# Reading a nanobody interface with a bacterial PqqD family protein, one swap at a time

Target, a bacterial PqqD family protein: MKKSEVEKSKINLLDLIPVRNIKWEKKEDGLIILFKPKFEHAFFKKYVLPRLKKPYYKIKLDHVGSFTWELCDGSLRVKEVAKNLKDKFGEDVEPLYDRLALFLKSLEKTHLIFYKRQNK

Starting nanobody (VHH): QVQLVESGGGLVQPGGSLRLSCAASGFTIDLSRMTWVRQAPGKGPEWIAVILGPWATYRTDSTKGRFTISRDNAKNTLYLQMTSLKPEDTALYYCAKVDINTDEIEYRGPGTQVTVSS

Here is the predicted structure of the unmutated complex.
């Protein structure tokens, strides 16, 4: 029986180390806002088109997203980020791997994070 | 078969509130990028709000914080909570599934009309 390509893709992601790559701030309530420049991403440029007074989009992260974002400091593999999420939030984050993978893919595709390889 | 069906529109007075619903079938919204778009007469489509992933949302400045996107994964339903409605919010509102790889609308519903008028 061949291993699924989905299974292999998730395994490869787990070894990557996510690193924050955009301006952000932590609000007084502990929630994080990301500041994505408006002119770089085709999706936002094409579909959220207007002349705006501010040069960036504000992306709001909830409590889980904010916790995850802070862990993306270049010190942890995605596998370790997942363990921290499970420890902090328990069953409320399930299905954890699928949600984390989607979250990180969304951030990486829009250049809000990048990955580095694990050092041996 | 993928289907999106919006509801909750109607005629409302300025200052009023509406909650739009978008029932999804044929896929799970839990692991999908979803958006609300409005189309006013004589204007191009305007993306109102996006669920970028399970823990992140975006909305445009044009609503000035009056609209909130959310979802109920158990009901496979997307919502748009609209408050402090203004005549300029009058439009056809539809939900859409966005292909995360291409950033294009993959599927959309027929929409629900919101009319804000005295």
């Amino acid at each position: 029986m061949k291993k699924s390509e989905v299974e292999k893709s998730k395994i490869n992601l787990l070894d990557l180390i996510p690193v924050r790559n955009i301006k952000w701030e932590k609000k007084e309530d502990g929630l994080i806002i990301l500041f994505k420049p408006k002119f770089e991403h085709a999706f936002f440029k094409k579909y959220v088109l207007p002349r705006l007074k501010k040069p960036y989009y504000k992306i709001k992260l909830d409590h889980v997203g904010s916790f995850t974002w802070e862990l993306c400091d270049g010190s942890l593999r995605v596998k370790e980020v997942a363990k921290n999420l499970k420890d902090k939030f328990g069953e409320d984050v399930e299905p954890l791997y699928d949600r984390l993978a989607l979250f990180l893919k969304s951030l990486e595709k829009t250049h809000l994070i990048f990955y580095k390889r694990q050092n041996k | 078969q993928v289907q999106l069906v919006e509801s909750g529109g109607g005629l409302v007075q300025p200052g009023g509130s509406l909650r739009l619903s978008c029932a999804a079938s044929g896929f799970t919204i839990d692991l999908s990028r979803m958006t609300w778009v409005r189309q006013a007469p004589g204007k191009g489509p305007e993306w109102i709000a996006v669920i970028l992933g399970p823990w992140a949302t975006y909305r445009t400045d044009s609503t000035k914080g009056r609209f909130t996107i959310s979802r109920d994964n158990a009901k496979n339903t997307l919502y748009l909570q609209m408050t402090s409605l203004k005549p300029e919010d009058t439009a056809l509102y539809y939900c859409a599934k966005v292909d995360i790889n291409t950033d294009e609308i993959e599927y959309r519903g027929p929409g629900t009309q919101v009319t804000v008028s005295s």

The site combines a target strand, Tyr57 to Leu61, with a helical surface that includes Val64, Gly65 and residues from Asp98 to Lys109. The binder's CDR2 makes backbone hydrogen bonds to the strand and the loop residue just after it, and also packs against the helices. CDR1 meets target Asp98 and Arg99, while CDR3 lies by target Lys105, Ser106 and Lys109.

All structures and binding outcomes here are computed rather than measured. Numbering runs sequentially along each chain and follows no antibody scheme. Each mutant is a swap in the binder, made on the best design so far, the incumbent, and compared with it.

## 1. Leu31Phe

Leu31Phe sharply decreases predicted affinity. In the starting design, this CDR1 leucine rests against target Asp98 and Arg99. The mutant has no reliable modelled pose, so its contacts can't be read, but the larger, rigid ring may not fit where leucine does.

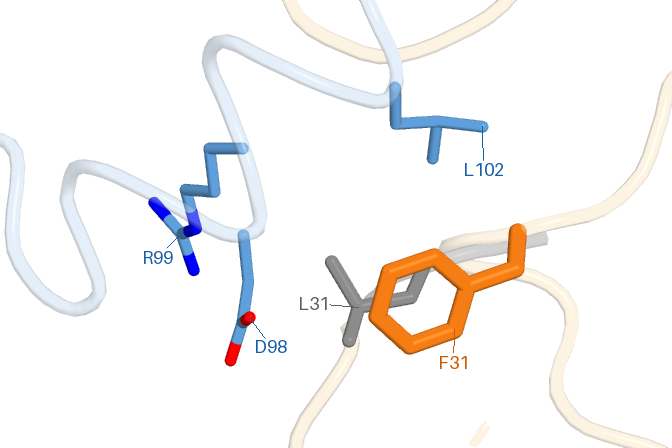
Leu31Phe, with the old side chain in gray, the new one in orange, and target Asp98, Arg99 and Leu102 in blue. These views use one predicted model apiece and draw its polar contacts as dashes; a bond that most other predictions lack is treated as absent in the text.

## 2. Asn101Arg

With Asn101Arg, predicted affinity is about unchanged, and asparagine stays. This CDR3 residue hydrogen-bonds to target Lys105 and, through the backbone, to Lys109. Arginine keeps only the backbone bond, and binder Ile100 also loses its packing against target Lys105. Those Lys105 contacts appear dispensable in this setting.

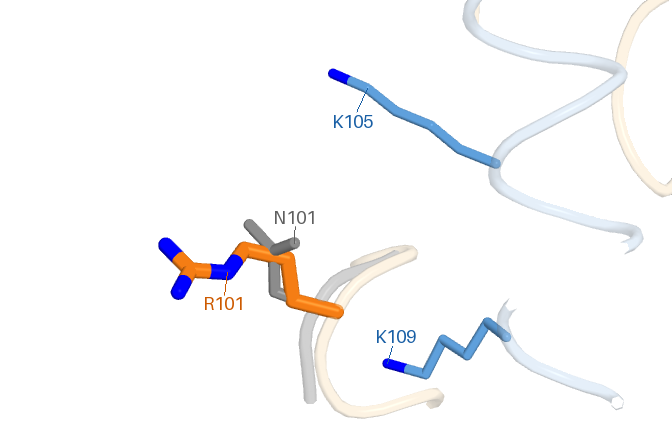
Asn101Arg beside target Lys105 and Lys109.

## 3. Glu104Tyr

Predicted affinity holds about level with Glu104Tyr, so the swap is not kept. Neither side chain makes a lasting contact with the target from this CDR3 position, which probably explains why trading a charge for an aromatic ring matters so little.

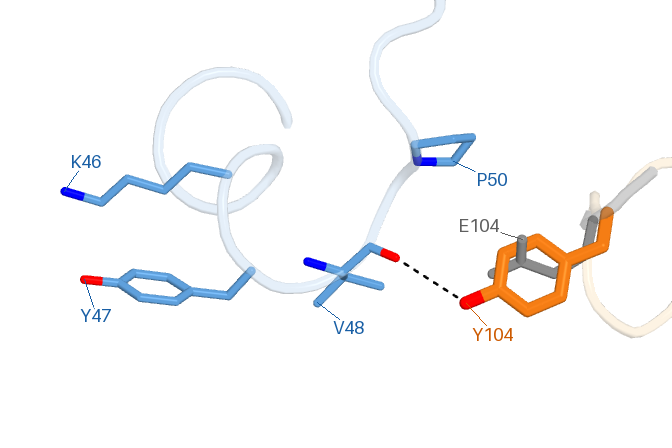
Glu104Tyr, shown with target Lys46, Tyr47, Val48 and Pro50.

## 4. Ala56Lys

Ala56Lys brings a large decrease in predicted affinity. The CDR2 alanine only grazes target Ile59, Lys60, Leu61 and Phe103, and the lysine mutant cannot be placed with confidence. Light contact need not mean spare room: a long, charged side chain may be hard to fit between strand and helix.

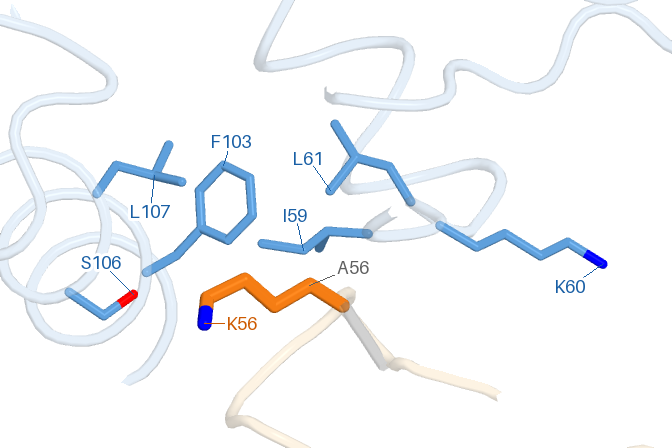
Ala56Lys among target Ile59, Lys60, Leu61 and Phe103.

## 5. Trp55Phe

Predicted affinity decreases with Trp55Phe. The CDR2 tryptophan makes a backbone-to-backbone hydrogen bond with target Asp62 and packs against Asp62, Val64, Gly65, Arg99, Leu100 and Phe103. The mutant's pose is uncertain, but a smaller ring plausibly fills this largely nonpolar pocket less well.

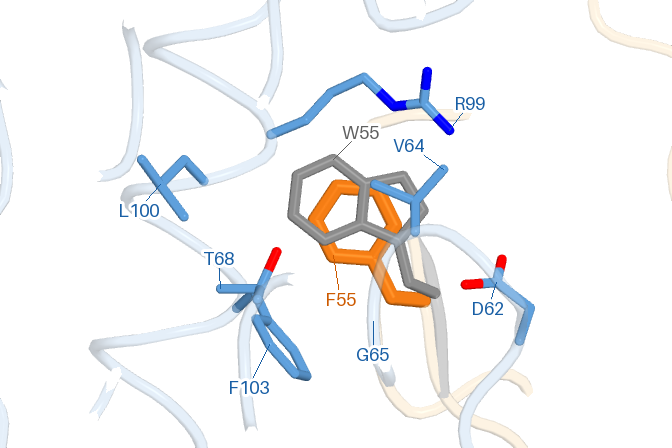
Trp55Phe with target Asp62, Val64, Gly65, Arg99, Leu100 and Phe103.

## 6. Tyr58Trp

Tyr58Trp increases predicted affinity, and this mutant becomes the incumbent. Both the old and new CDR2 rings lie against target Tyr57, and the broader indole may cover it better. Binder Ile100 meanwhile loses its packing against target Lys105 and Ser106, so the contacts alone don't account for the gain.

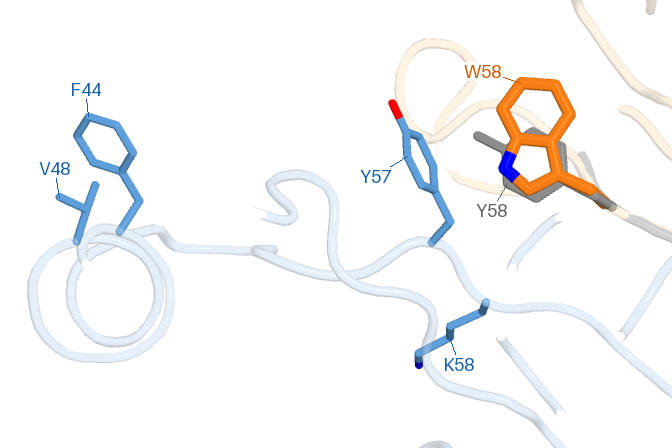
Tyr58Trp with target Phe44, Val48, Tyr57 and Lys58.

## 7. Leu31Tyr

On the new incumbent, Leu31Tyr decreases predicted affinity steeply. Leucine here packs against target Arg99, whereas the tyrosine mutant yields no trustworthy pose. As with phenylalanine, an aromatic ring seems to be a poor shape for this spot, and adding a hydroxyl doesn't rescue it.

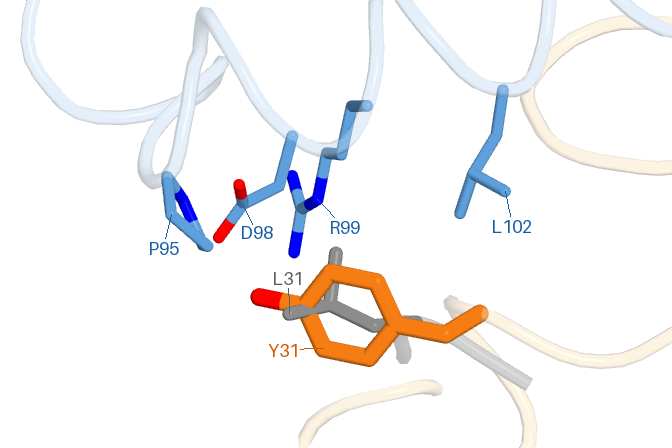
Leu31Tyr near target Pro95, Asp98, Arg99 and Leu102.

## 8. Pro54Gly

The Pro54Gly swap decreases predicted affinity. Proline in CDR2 sits against target Arg99 and Leu102, while glycine merely brushes Asp62 and Leu102. Binder Trp55 gains contact with target Leu85, but that does not compensate. Glycine removes nonpolar surface and probably loosens a loop that proline holds in shape.

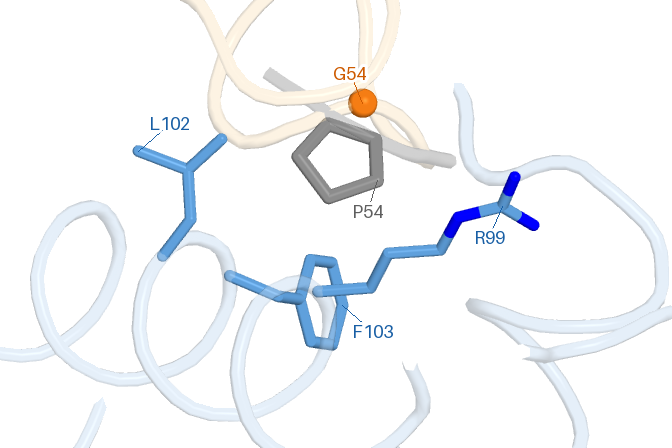
Pro54Gly beside target Arg99, Leu102 and Phe103.

## 9. Trp55Phe

Made this time alongside binder Trp58, Trp55Phe greatly decreases predicted affinity. The incumbent's Trp55 still has its backbone bond to target Asp62 and its packing across the helices, and again the mutant has no dependable pose. The larger ring at binder position 58 apparently cannot make up for a smaller one here.

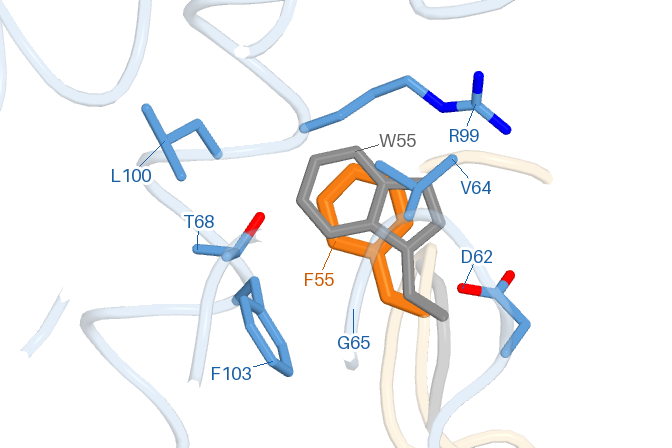
Trp55Phe among target Asp62, Val64, Thr68, Arg99, Leu100 and Phe103.

## 10. Leu52His

Predicted affinity decreases for Leu52His. This CDR2 leucine packs against target Ile59, whereas histidine makes only glancing contact with Ile59 and Ser106. Elsewhere, binder Trp55 reaches target Leu85 and binder Asp61 forms a salt bridge with target Lys54. The lost fit between aliphatic side chains seems to outweigh both additions.

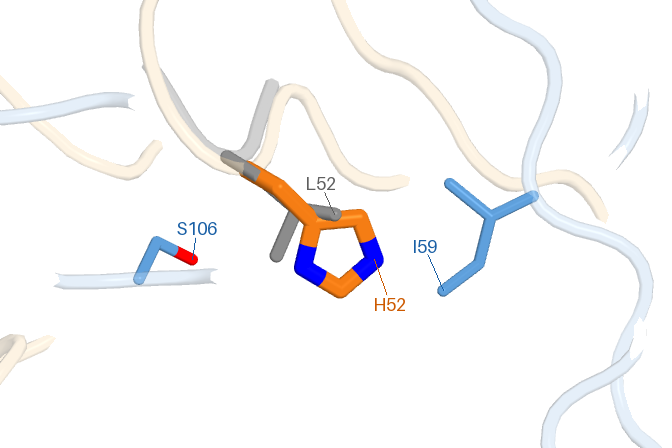
Leu52His next to target Ile59 and Ser106.

## 11. Asp103Leu

Asp103Leu gives a large increase in predicted affinity and is carried forward with Tyr58Trp. The CDR3 aspartate forms a salt bridge with target Lys109, and leucine packs against that lysine instead. Packing also spreads elsewhere: binder Pro54 gains target Phe103, binder Trp55 gains target Leu85, and binder Ile100 regains target Lys105 while losing its backbone bond to Lys109.

Lysine has a long hydrocarbon stem beneath its charge, and exposed salt bridges often contribute little because water competes for both partners. Covering the stem may therefore be worth more than pairing the charge, though the wider repacking could also contribute.

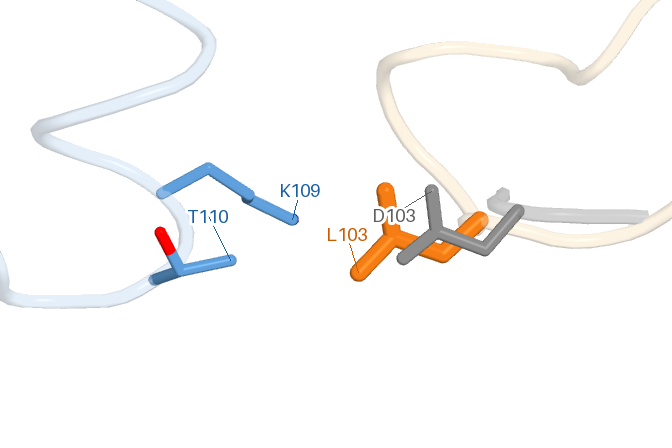
Asp103Leu beside target Lys109 and Thr110.

## 12. Arg59Asn

With Arg59Asn, predicted affinity increases, and the swap joins the incumbent. The CDR2 arginine holds a positive charge close to target Lys60, while neutral asparagine has no persistent target contact. The likely benefit is relief of repulsion, which needs no new interaction.

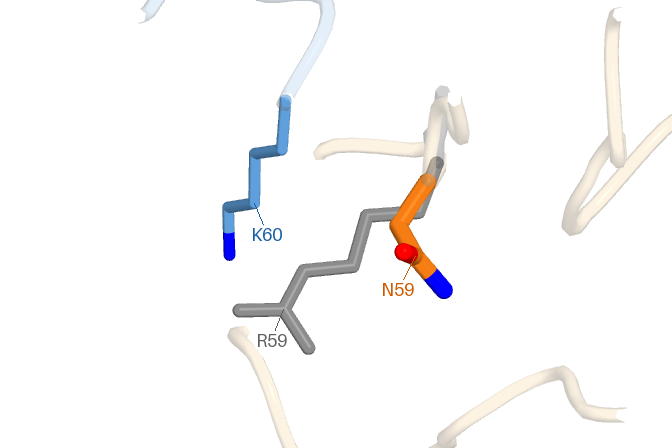
Arg59Asn near target Lys60.

## 13. Leu31His

A steep decrease in predicted affinity follows Leu31His. Leucine's packing against target Asp98 and Arg99 gives way to faint contacts with Pro95, Asp98 and Leu102. Together with phenylalanine and tyrosine, this suggests that flat rings of varied polarity fit here less well than a branched aliphatic chain.

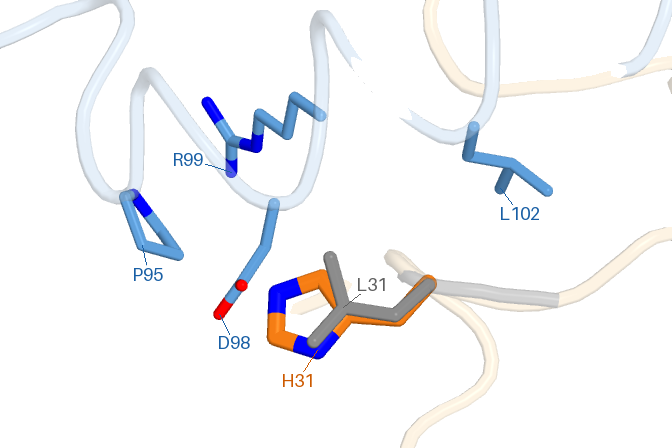
Leu31His with target Pro95, Asp98, Arg99 and Leu102.

## 14. Ile100Pro

Ile100Pro decreases predicted affinity by a wide margin. The CDR3 isoleucine lies across target Leu102, Lys105 and Ser106, and proline keeps no stable contact. Binder Leu31 also shifts from target Asp98 and Arg99 to Leu102, and binder Leu52 loses its backbone bond to target Ser106, although binder Asn101 gains a hydrogen bond to target Lys109. Proline's restricted backbone may reshape CDR3 and disturb how the whole nanobody sits.

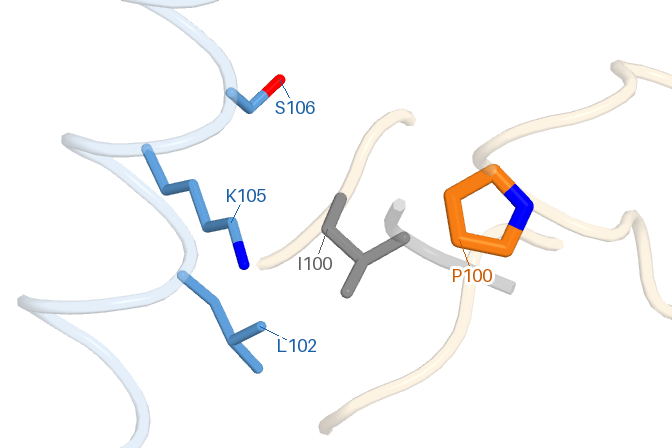
Ile100Pro beside target Leu102, Lys105 and Ser106.

## 15. Thr57Val

Thr57Val leaves predicted affinity essentially where it is, and the incumbent keeps threonine. Both residues make the same main-chain hydrogen bond from CDR2 to the backbone of target Lys60. Valine is similar in shape and that bond needs no hydroxyl, which likely explains the tolerance.

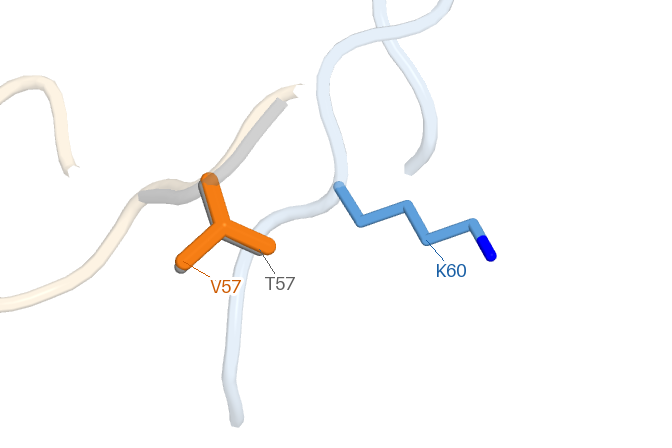
Thr57Val next to target Lys60.

## 16. Trp55Phe

In the incumbent carrying Leu103 and Asn59, Trp55Phe strongly decreases predicted affinity. This time the mutant's contacts can be read. Phenylalanine keeps the backbone bond to target Asp62 and much of the packing, but misses target Leu85 and Leu100. Binder Pro54 also loses target Phe103, while binder Arg33 gains a hydrogen bond to target Ser106. Tryptophan's advantage seems to be its longer reach into the pocket.

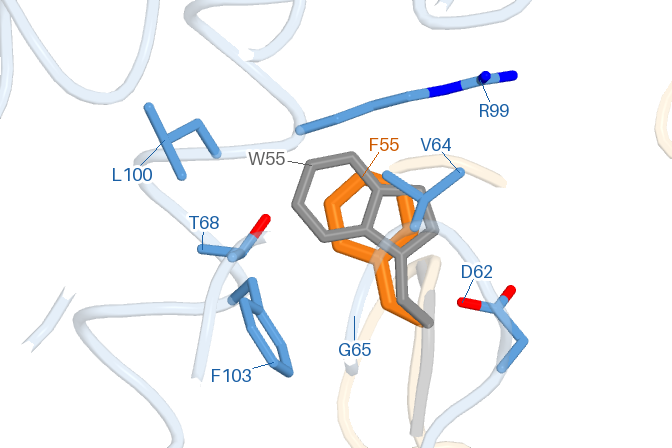
Trp55Phe, shown with target Asp62, Val64, Gly65, Arg99, Leu100 and Phe103.

## 17. Ala56Tyr

Predicted affinity decreases sharply with Ala56Tyr. Where alanine makes only light contact, tyrosine packs against target Ile59, Leu61 and Phe103 and hydrogen-bonds to Ser106, as binder Arg33 now does too. However, binder Leu52 gives up target Ile59 and its backbone bond to Ser106, moving onto target Leu102 and Phe103, and binder Leu31 loses target Asp98. As suspected for lysine, bulk here seems to displace a better arrangement, however well connected the new residue looks.

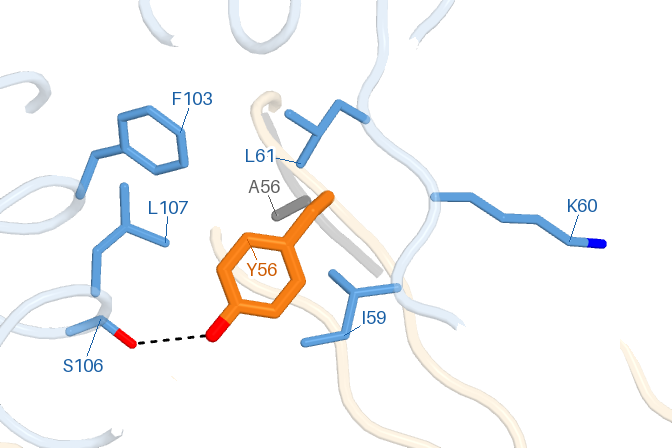
Ala56Tyr among target Ile59, Leu61, Phe103 and Ser106.

## 18. Pro54Leu

Pro54Leu causes a large decrease in predicted affinity. Proline now contacts target Arg99, Leu102 and Phe103, and leucine retains only Arg99. Binder Leu52 loses its backbone bond to target Ser106, while binder Arg33 gains a hydrogen bond to that serine. Since glycine also falls short, proline's compact ring and backbone constraint probably matter more than hydrophobicity alone.

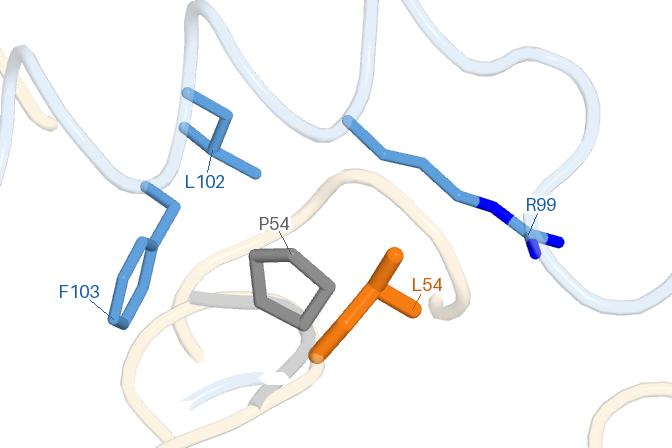
Pro54Leu with target Arg99, Leu102 and Phe103.

## 19. Leu103Gln

Leu103Gln decreases predicted affinity, so leucine stays. Glutamine only skims target Lys109 and Thr110, where leucine packs against the lysine, and binder Asn101 loses its backbone bond to target Lys109. This supports the idea that nonpolar contact is what serves this position.

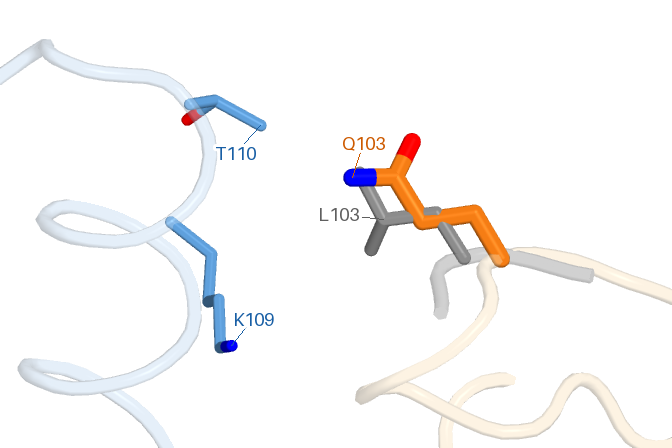
Leu103Gln beside target Lys109 and Thr110.

## The final design and what this target wants

The best design of the series is Tyr58Trp + Arg59Asn + Asp103Leu. Its predicted affinity is far above that of the start, and its interface is modelled with confidence.

Final sequence: QVQLVESGGGLVQPGGSLRLSCAASGFTIDLSRMTWVRQAPGKGPEWIAVILGPWATWNTDSTKGRFTISRDNAKNTLYLQMTSLKPEDTALYYCAKVDINTLEIEYRGPGTQVTVSS

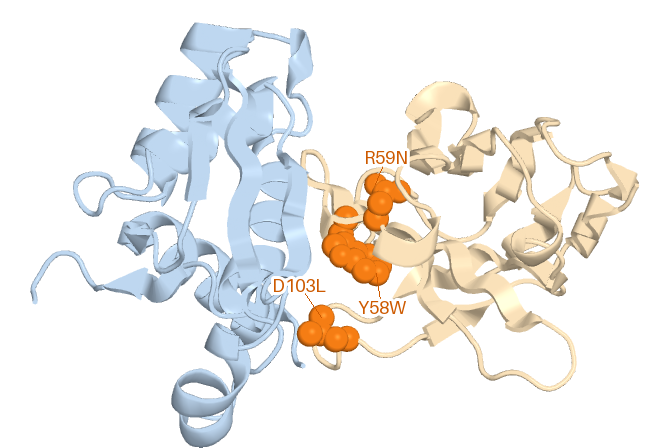
The whole final complex, with the target in pale blue, the binder in pale orange, and the side chains changed by Tyr58Trp + Arg59Asn + Asp103Leu as orange spheres.

The predictions favor an interface built around CDR2. Binder Trp55 fills the pocket lined by target Val64, Leu85, Leu100 and Phe103, flanked by a rigid Pro54 and a small Ala56 in the same binder loop. Along the strand, they favor an aliphatic binder Leu52 against target Ile59 and a broad aromatic binder Trp58 against target Tyr57. Binder position 57 bonds through its backbone and accepts either threonine or valine.

On the helix from target Asp98 to Lys109, the favored packing residues are branched and nonpolar, even beside charged partners: binder Leu31, Ile100 and Leu103. Binder Asp30 keeps a salt bridge with target Arg99, though no swap tests its value, and binder positions 101 and 104 tolerate the swaps tried.

The predictions argue against rings at binder position 31, bulk at 56, a smaller ring at 55, replacing the proline at 54 or introducing one at 100. They also disfavor polar side chains at binder positions 52 and 103, and a positive charge at binder position 59, next to target Lys60.